# Designing a nanobody against Serratia H-NS/StpA-binding protein 2

The target is H-NS/StpA-binding protein 2 from Serratia. Its site is a mostly helical surface that mixes tyrosines and other hydrophobic residues with acidic side chains.

Target sequence: MTSTIDYLMTFRKCSSLDSLEKVYDKLNYSLTDDNEMSNMYRAADHRRAELVSGKLFDLGRVPKSLWAQVL

Starting nanobody: QWQLVESGGGLVQAGGSLRLSCTASGRPLRLYETGWYRQTAGNEREWVAYIRPLFGTYYADSVKGRFTISRDNAKNTVYLQMNSLKPEDTAVYYCAAAQGGPERFGRPGGIDSWGQGTPVTVSS

Folding the sequences together gives this model.
């Protein structure tokens, strides 16, 4: 079972919320174990928070079309 | 295997409000694309709204501004608050859940689990 930390290392390769969402969806589709799904969810939520916390300083790096998804 | 149970449907006058509930057993809804479809007699099921695990809420154009989807993870329940109801909102409302993103939830064939449906009638 892949750990939360292992998933976070994968999601930290994503530099945008759009890419995070796409990688999350691809990985989530293949999971069957609720505990592993929870580990991945927690890691993605953590990476989403990292990307959002830089949002005001990095708005030019996050397209305005994605702002509704992060707010 | 998990089960979805809807409640809250009924008869309401145009301009009124209803809140639908969908409670799951067996799996945590927070990990799944979850939302609502509706169906009128003789027609295909129509997507209404859904909420993603992490990435927000989405609405069909016909209900934007009138309907609000929300989730209570502690109760494993998704809600559809329907305001400013119109006669054309009359339908059987189905709770639906899918794994694997909006491409899956956006089509009836991509849905992994359906509720039994709760009828809503909006009289003029």
């Amino acid at each position: 079972m892949t750990s939360t930390i292992d998933y976070l290392m994968t999601f930290r390769k994503c530099s945008s919320l759009d890419s995070l969402e796409k990688v999350y969806d691809k990985l989530n589709y293949s999971l069957t174990d609720d505990n592993e799904m929870s580990n991945m969810y927690r890691a993605a939520d953590h990476r989403r928070a990292e990307l959002v916390s830089g949002k005001l300083f990095d708005l030019g790096r996050v397209p305005k079309s994605l702002w509704a998804q992060v707010l | 295997q998990w089960q979805l149970v809807e409640s809250g449907g009924g008869l309401v006058q145009a301009g009124g409000s209803l809140r639908l509930s969908c409670t799951a057993s067996g799996r945590p809804l927070r990990l799944y694309e979850t939302g609502w479809y509706r169906q009128t007699a003789g027609n295909e099921r129509e997507w209404v709204a859904y909420i993603r695990p992490l990435f927000g809420t989405y609405y069909a154009d016909s209900v934007k501004g009138r309907f609000t989807i929300s989730r209570d993870n502690a109760k494993n329940t998704v809600y559809l608050q329907m305001n400013s109801l119109k006669p054309e909102d009359t339908a059987v409302y189905y709770c639906a859940a899918a794994q694997g993103g909006p491409e899956r939830f956006g089509r009836p064939g991509g849905i992994d689990s359906w509720g039994q449906g709760t009828p809503v009638t909006v009289s003029s």

Residues are numbered sequentially along each chain, not by an antibody scheme. All structures here are modeled, and every effect on binding is a prediction drawn from them, not a measurement.

At the start, the binder's CDR1 loop meets target Asp34, Met37, Ser38 and Tyr41. CDR2 covers the area around target Glu21, Tyr24 and Ala44, while CDR3 reaches Asn28 and Tyr29. Each design makes replacements in the template, the best binder so far.

## G106E/G110D

Neither of these CDR3 glycines keeps contact with the target. Would G106E/G110D be preferred over the starting nanobody?

Yes, it is predicted to bind better, and it becomes the template. The new acids make no lasting contact either, but the binder shifts and its Pro102 settles against target Asp25. The benefit may be indirect, since replacing glycines restricts a loop's shape.

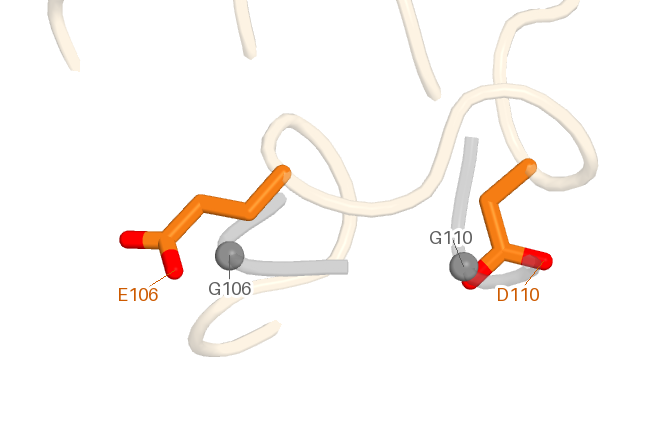
G106E/G110D is shown with old side chains gray and new ones orange; target residues, blue in close-ups, are too distant to appear here. The close-ups each come from a single predicted structure, whose polar contacts are dashed; the text counts only contacts that most of the models share.

## R30T/P53A

Binder Arg30 in CDR1 and Pro53 in CDR2 both rest against target Tyr41. Will R30T/P53A let the binder engage more strongly?

No, less strongly by prediction, and no reliable pose emerges. Losing proline's rigid ring may loosen CDR2, though the two replacements cannot be separated.

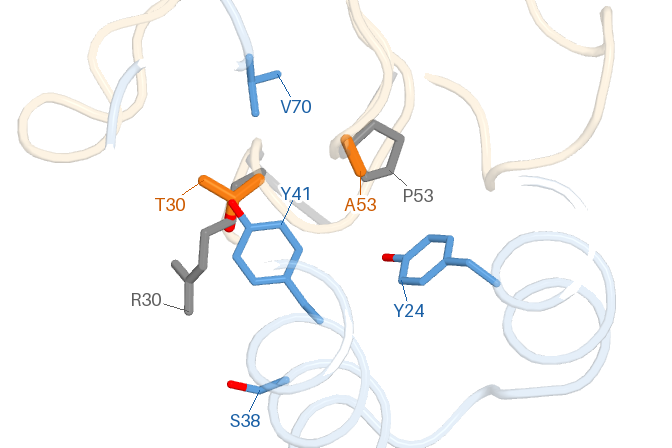
R30T/P53A is shown with target Tyr24, Ser38 and Tyr41.

## Y58R/P102G

Binder Tyr58 in CDR2 grazes target Glu21, and Pro102 in CDR3 lies against target Asp25. Does Y58R/P102G strengthen, weaken or preserve binding?

It preserves binding, by this computed estimate, and the template stays. Arg58 forms a salt bridge with Glu21, while Gly102 only brushes Asp25. The gain and loss may cancel, or both may matter little.

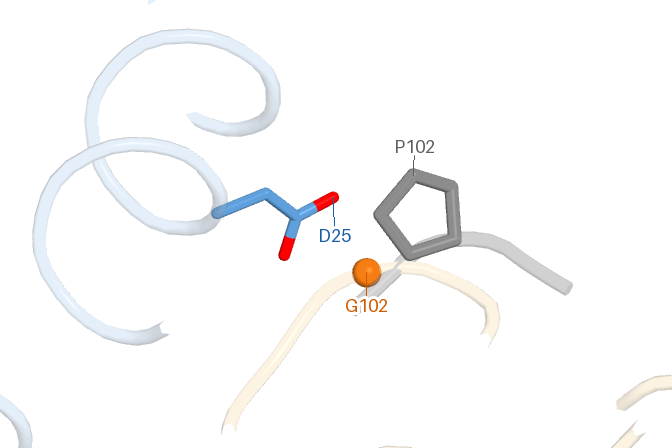
P102G is shown beside target Asp25.

## L54N/F55T

In CDR2, Leu54 touches target Tyr24, Tyr41, Ala44 and Asp45, while Phe55 covers target Leu20, Glu21 and Tyr24. Would L54N/F55T be preferred over the template?

No, the template is predicted to bind far better. The variant cannot be placed with confidence. Small polar side chains probably cannot bury this largely hydrophobic patch as leucine and phenylalanine do.

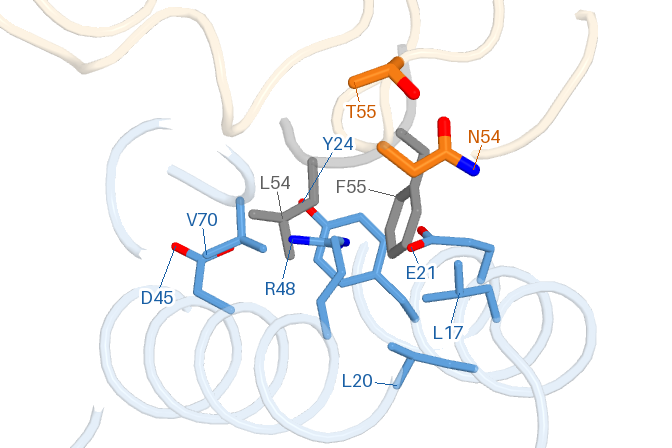
L54N/F55T is shown with target Leu20, Glu21, Tyr24 and Asp45.

## R30D/Y58R

Binder Arg30 leans on target Tyr41, and binder Tyr58 just reaches target Glu21. Will R30D/Y58R make the binder engage more strongly?

No, it is expected to bind about as strongly and is not kept. Arg58 again pairs with Glu21, but Asp30 hardly meets Tyr41. Binder Gln99 gains a hydrogen bond to the backbone of target Asn28, while binder Leu54 leaves target Tyr24. An added salt bridge apparently need not bring a net gain.

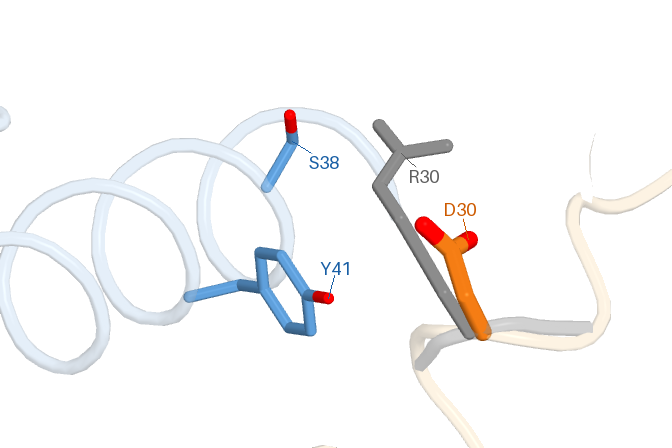
R30D is shown near target Ser38 and Tyr41.

## L31F/G100R

Binder Leu31 in CDR1 sits against target Met37, Ser38 and Tyr41, and Gly100 in CDR3 skims target Asn28. Does L31F/G100R strengthen, weaken or preserve binding?

It weakens binding, by this prediction. Phe31 keeps the same partners, and Arg100 touches Met37 and hydrogen-bonds to the target backbone at Asn28 and Leu31. However, the pose moves, and binder Tyr32 loses target Asp34 and Met37. The added bulk may create contacts at the expense of existing ones.

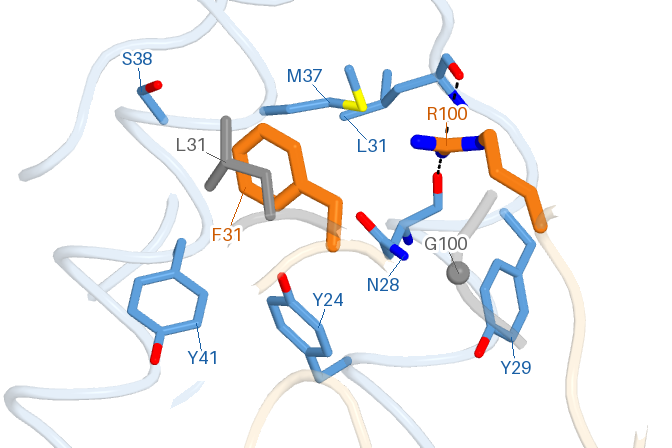
L31F/G100R is shown with target Asn28, Leu31, Met37, Ser38 and Tyr41.

## R27I/L54R

Binder Arg27 in CDR1 forms a salt bridge with target Asp34, and binder Leu54 nestles among target Tyr24, Tyr41, Ala44 and Asp45. Would R27I/L54R be preferred over the template?

No, predicted binding is far better for the template. The variant has no dependable pose. It removes a charge pair and puts a charge where leucine was packed, and either could be costly.

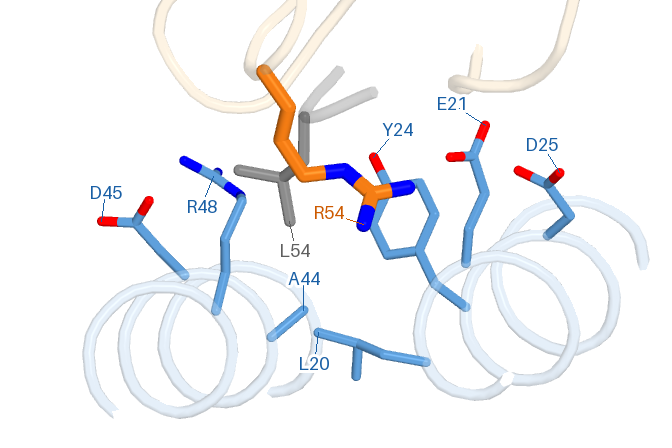
L54R is shown with target Tyr24, Ala44, Asp45 and Arg48.

## R30I/E33N

In CDR1, Arg30 contacts target Tyr41. Binder Glu33 has no consistent partner, though it lies near target Asp25 in the starting model. Will R30I/E33N let the binder engage more strongly?

Yes, more strongly by prediction, and this becomes the template. Ile30 keeps Tyr41, and Asn33 has no regular contact. Binder Leu31 and Gln99 gain hydrogen bonds with target Asn28, and Gln99 meets target Tyr29, although some packing elsewhere is lost. Isoleucine may suit the tyrosine ring, and removing Glu33 may ease repulsion from an acidic surface; neither effect is isolated.

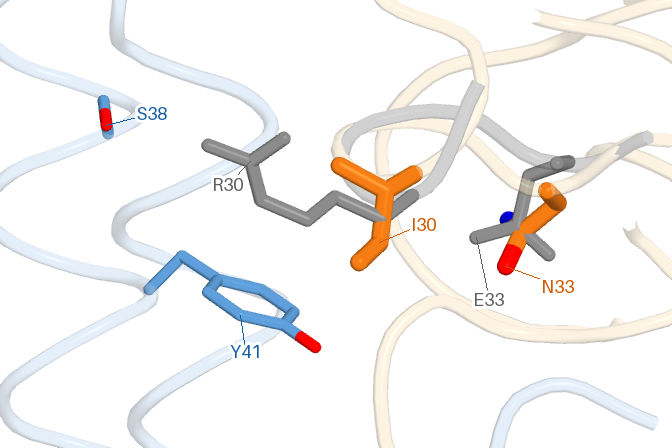
R30I/E33N is shown with target Ser38 and Tyr41.

## R52Y/G100Y

Binder Arg52 in CDR2 makes salt bridges with target Glu21 and Asp25, and the backbone of binder Gly100 hydrogen-bonds to target Asn28. Does R52Y/G100Y strengthen, weaken or preserve binding?

It greatly weakens predicted binding, leaving no trustworthy pose. Tyrosine cannot supply arginine's charge, and a ring at position 100 may crowd a close backbone approach.

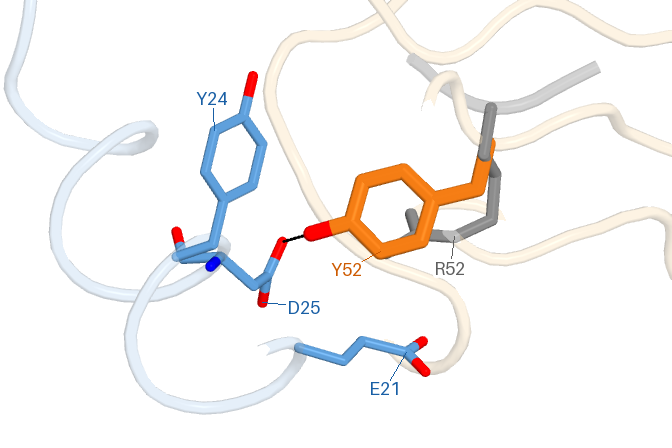
R52Y is shown with target Glu21, Tyr24 and Asp25.

## I30L/Y32R

In CDR1, Ile30 rests on target Tyr41 and Tyr32 on target Met37. Would I30L/Y32R be preferred over the template?

No, the template is expected to bind far better. Leu30 retains Tyr41, but Arg32 finds no stable partner, and binder Leu31 and Gln99 lose hydrogen bonding to the target. Since the change at 30 is conservative, arginine at 32 seems the likelier cause.

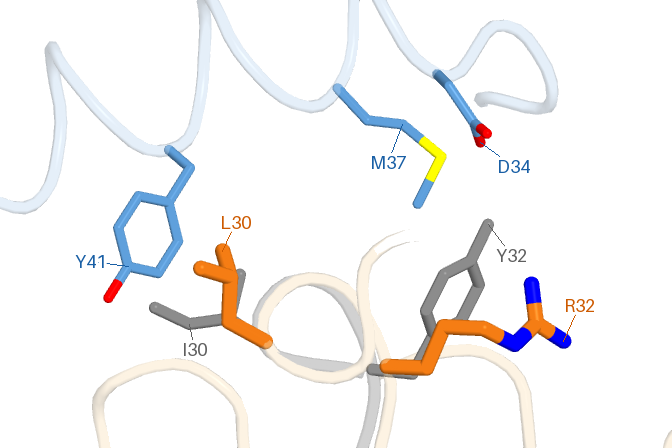
I30L/Y32R is shown with target Asp34, Met37 and Tyr41.

## L31I/Q99R

Binder Leu31 touches target Met37 and Tyr41, and its backbone bonds to Asn28. Gln99 in CDR3 hydrogen-bonds to the target backbone at Asn28 and Leu31 and lies against Tyr29 and Met37. Will L31I/Q99R let the binder engage more strongly?

No, far less strongly in the model. Ile31 loses Tyr41, Arg99 loses the bond to Asn28, and binder Tyr32 leaves Met37. Isoleucine's early branch or arginine's broad tip may fit this region poorly.

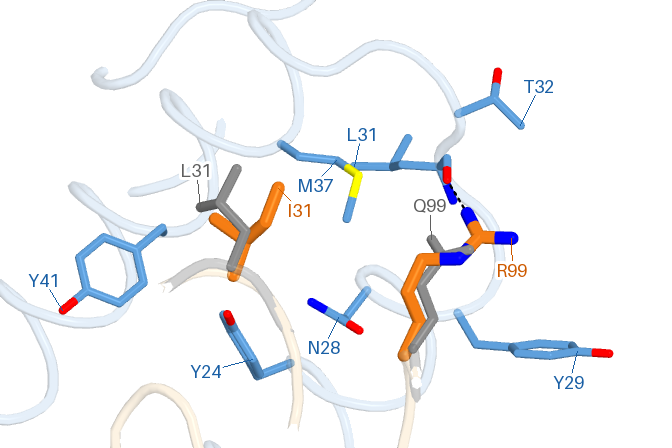
L31I/Q99R is shown with target Asn28, Leu31, Met37 and Tyr41.

## L54E/G101Y

Binder Leu54 contacts target Tyr41, Ala44 and Asp45, while Gly101 in CDR3 grazes target Asp25. Does L54E/G101Y strengthen, weaken or preserve binding?

It weakens binding sharply, by this prediction, and the pose is uncertain. Glutamate would bring a negative charge into a hydrophobic patch beside Asp45, a plausible penalty, though Tyr101 may contribute.

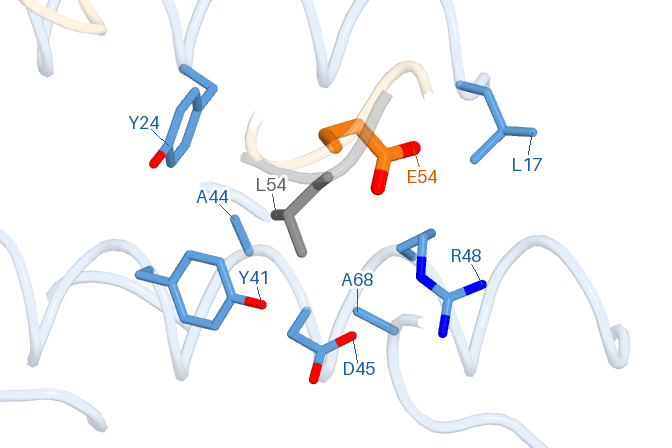
L54E, laid onto the template's pose, is shown with target Tyr41, Ala44, Asp45 and Arg48.

## Y32R/I51V

Binder Tyr32 touches target Met37, whereas Ile51 in CDR2 has no persistent target contact. Would Y32R/I51V be preferred over the template?

No, the template's computed binding is far better. Neither new residue holds the target. Binder Leu31 loses its bond to target Asn28, and binder Gln99 loses packing against target Tyr29 and Met37. Y32R has now fared badly alongside different mild replacements, suggesting that it unsettles neighboring contacts.

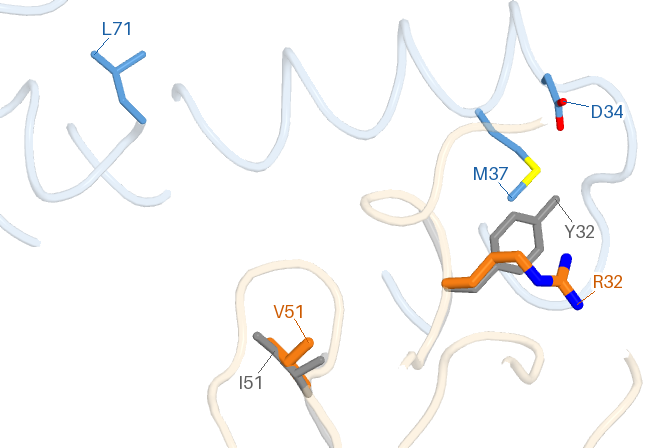
Y32R/I51V is shown with target Asp34, Met37 and Leu71.

## Y32F/Q99K

Binder Tyr32 and Gln99 both touch target Met37. Gln99 also meets target Tyr29 and bonds to the target backbone at Asn28 and Leu31. Will Y32F/Q99K let the binder engage more strongly?

Yes, it is predicted to bind more strongly and becomes the template. Lys99 hydrogen-bonds to the target backbone at Tyr29 and Leu31 while lying along Tyr29 and Met37. Its slender chain and charged tip may suit these carbonyl oxygens, though its effect is not isolated. Binder Leu31 trades target Tyr41 for Asp34.

Phe32 has no lasting target contact, so losing Met37 alone seems unlikely to explain the Y32R results. An aromatic ring here may instead support the binder's loops.

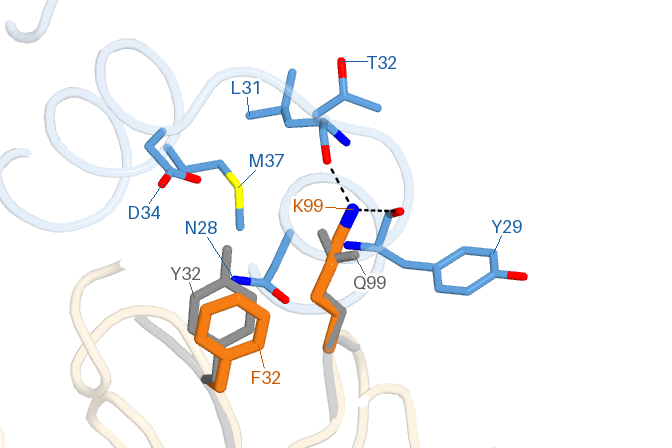
Y32F/Q99K is shown with target Asn28, Tyr29, Leu31 and Met37.

## L31Y/G100T

Binder Leu31 lies against target Asp34 and Met37, and both it and binder Gly100 bond through their backbones to target Asn28. Does L31Y/G100T strengthen, weaken or preserve binding?

It weakens binding greatly, by this computed estimate. Tyr31 reaches target Met37, Ser38 and Tyr41, and Thr100 bonds to target Asp25 and Asn28, while binder Lys99 loses Met37. These contacts do not readily explain so large a drop, although enlarging both positions is also unfavorable in L31F/G100R.

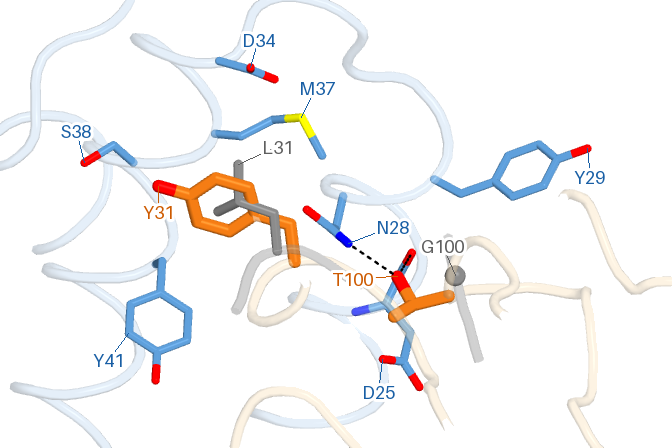
L31Y/G100T is shown with target Asp25, Asn28, Met37 and Tyr41.

## L54H/K99I

Binder Leu54 contacts target Tyr41, Ala44, Asp45 and Arg48. Binder Lys99 bonds to the target backbone and touches Tyr29 and Met37. Would L54H/K99I be preferred over the template?

No, the template is predicted to bind far better. His54 meets only target Tyr24 and Ala44. Ile99 still packs, but its side chain cannot hydrogen-bond, and binder Gly100 loses its bond to target Asn28. Both replacements plausibly contribute.

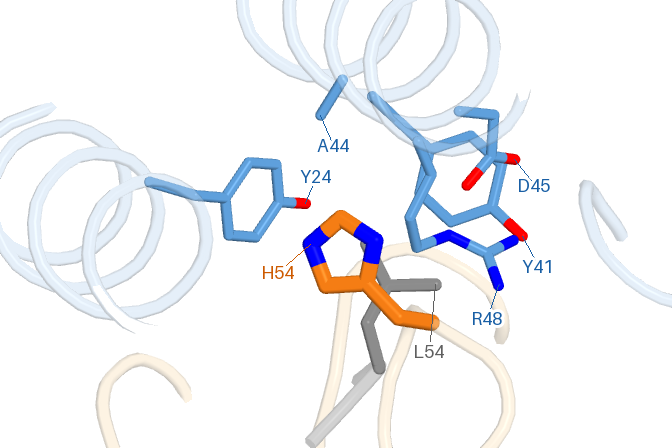
L54H is shown with target Tyr24, Tyr41, Ala44 and Asp45.

## F55L/R104L

Binder Phe55 covers target Leu20, Glu21 and Tyr24, and Arg104 in CDR3 rests on target Tyr29. Will F55L/R104L let the binder engage more strongly?

No, far less strongly by prediction. Leu104 keeps Tyr29, but Leu55 touches target Leu17 and Glu21, giving up Leu20 and Tyr24. This suggests that the aromatic ring matters, although losing Arg104's charge may also count.

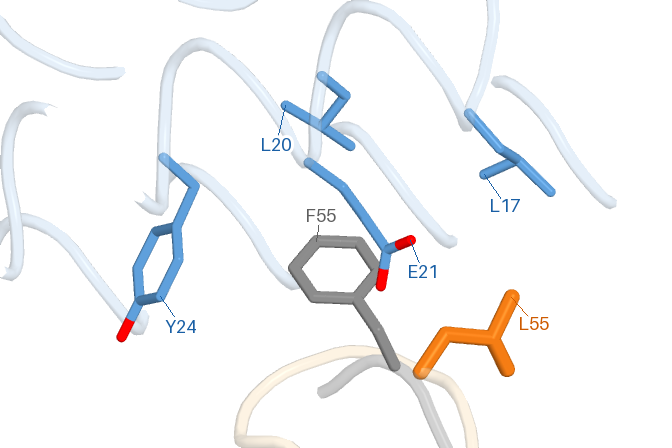
F55L is shown with target Leu17, Leu20, Glu21 and Tyr24.

## What this target wants from a binder

The best design carries R30I/Y32F/E33N/Q99K/G106E/G110D. It is predicted to bind far better than the start, with a confidently modeled interface.

Final nanobody: QWQLVESGGGLVQAGGSLRLSCTASGRPLILFNTGWYRQTAGNEREWVAYIRPLFGTYYADSVKGRFTISRDNAKNTVYLQMNSLKPEDTAVYYCAAAKGGPERFERPGDIDSWGQGTPVTVSS

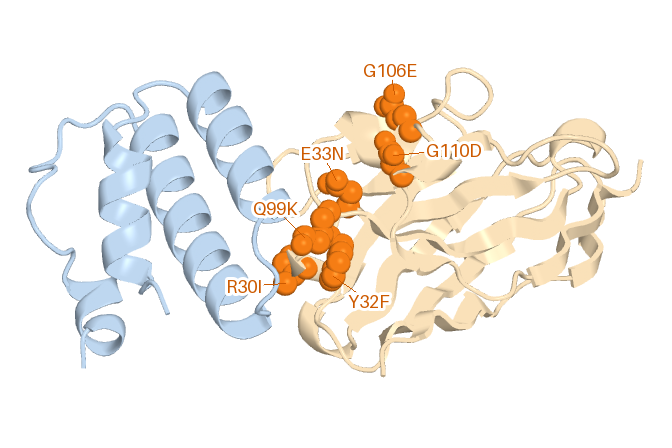
The final complex shows the target in pale blue and the binder in pale orange, with side chains that differ from the start as orange spheres.

The predictions favor a hydrophobic CDR2 tip, with Pro53 against target Tyr24 and Tyr41, Leu54 by target Tyr41 and Ala44, and Phe55 over target Leu20 and Tyr24. Positive charges complement it: binder Arg52 pairs with target Glu21 and Asp25, and binder Arg27 with target Asp34.

In CDR1, they favor Ile30 on target Tyr41, leucine at 31 on target Met37, an aromatic ring at 32 and neutral asparagine at 33. In CDR3, they favor lysine at 99 to reach the target backbone, glycine at 100 beside target Asn28, and Arg104 on target Tyr29. The acids at 106 and 110 seem to act indirectly.

Because replacements come in pairs, individual preferences remain inferences. With that limit, the predictions argue against polar or charged residues at binder position 54, smaller ones at 55, arginine at 32, loss of charge at 52, and added bulk at 31 and 100, even when that bulk brings new contacts.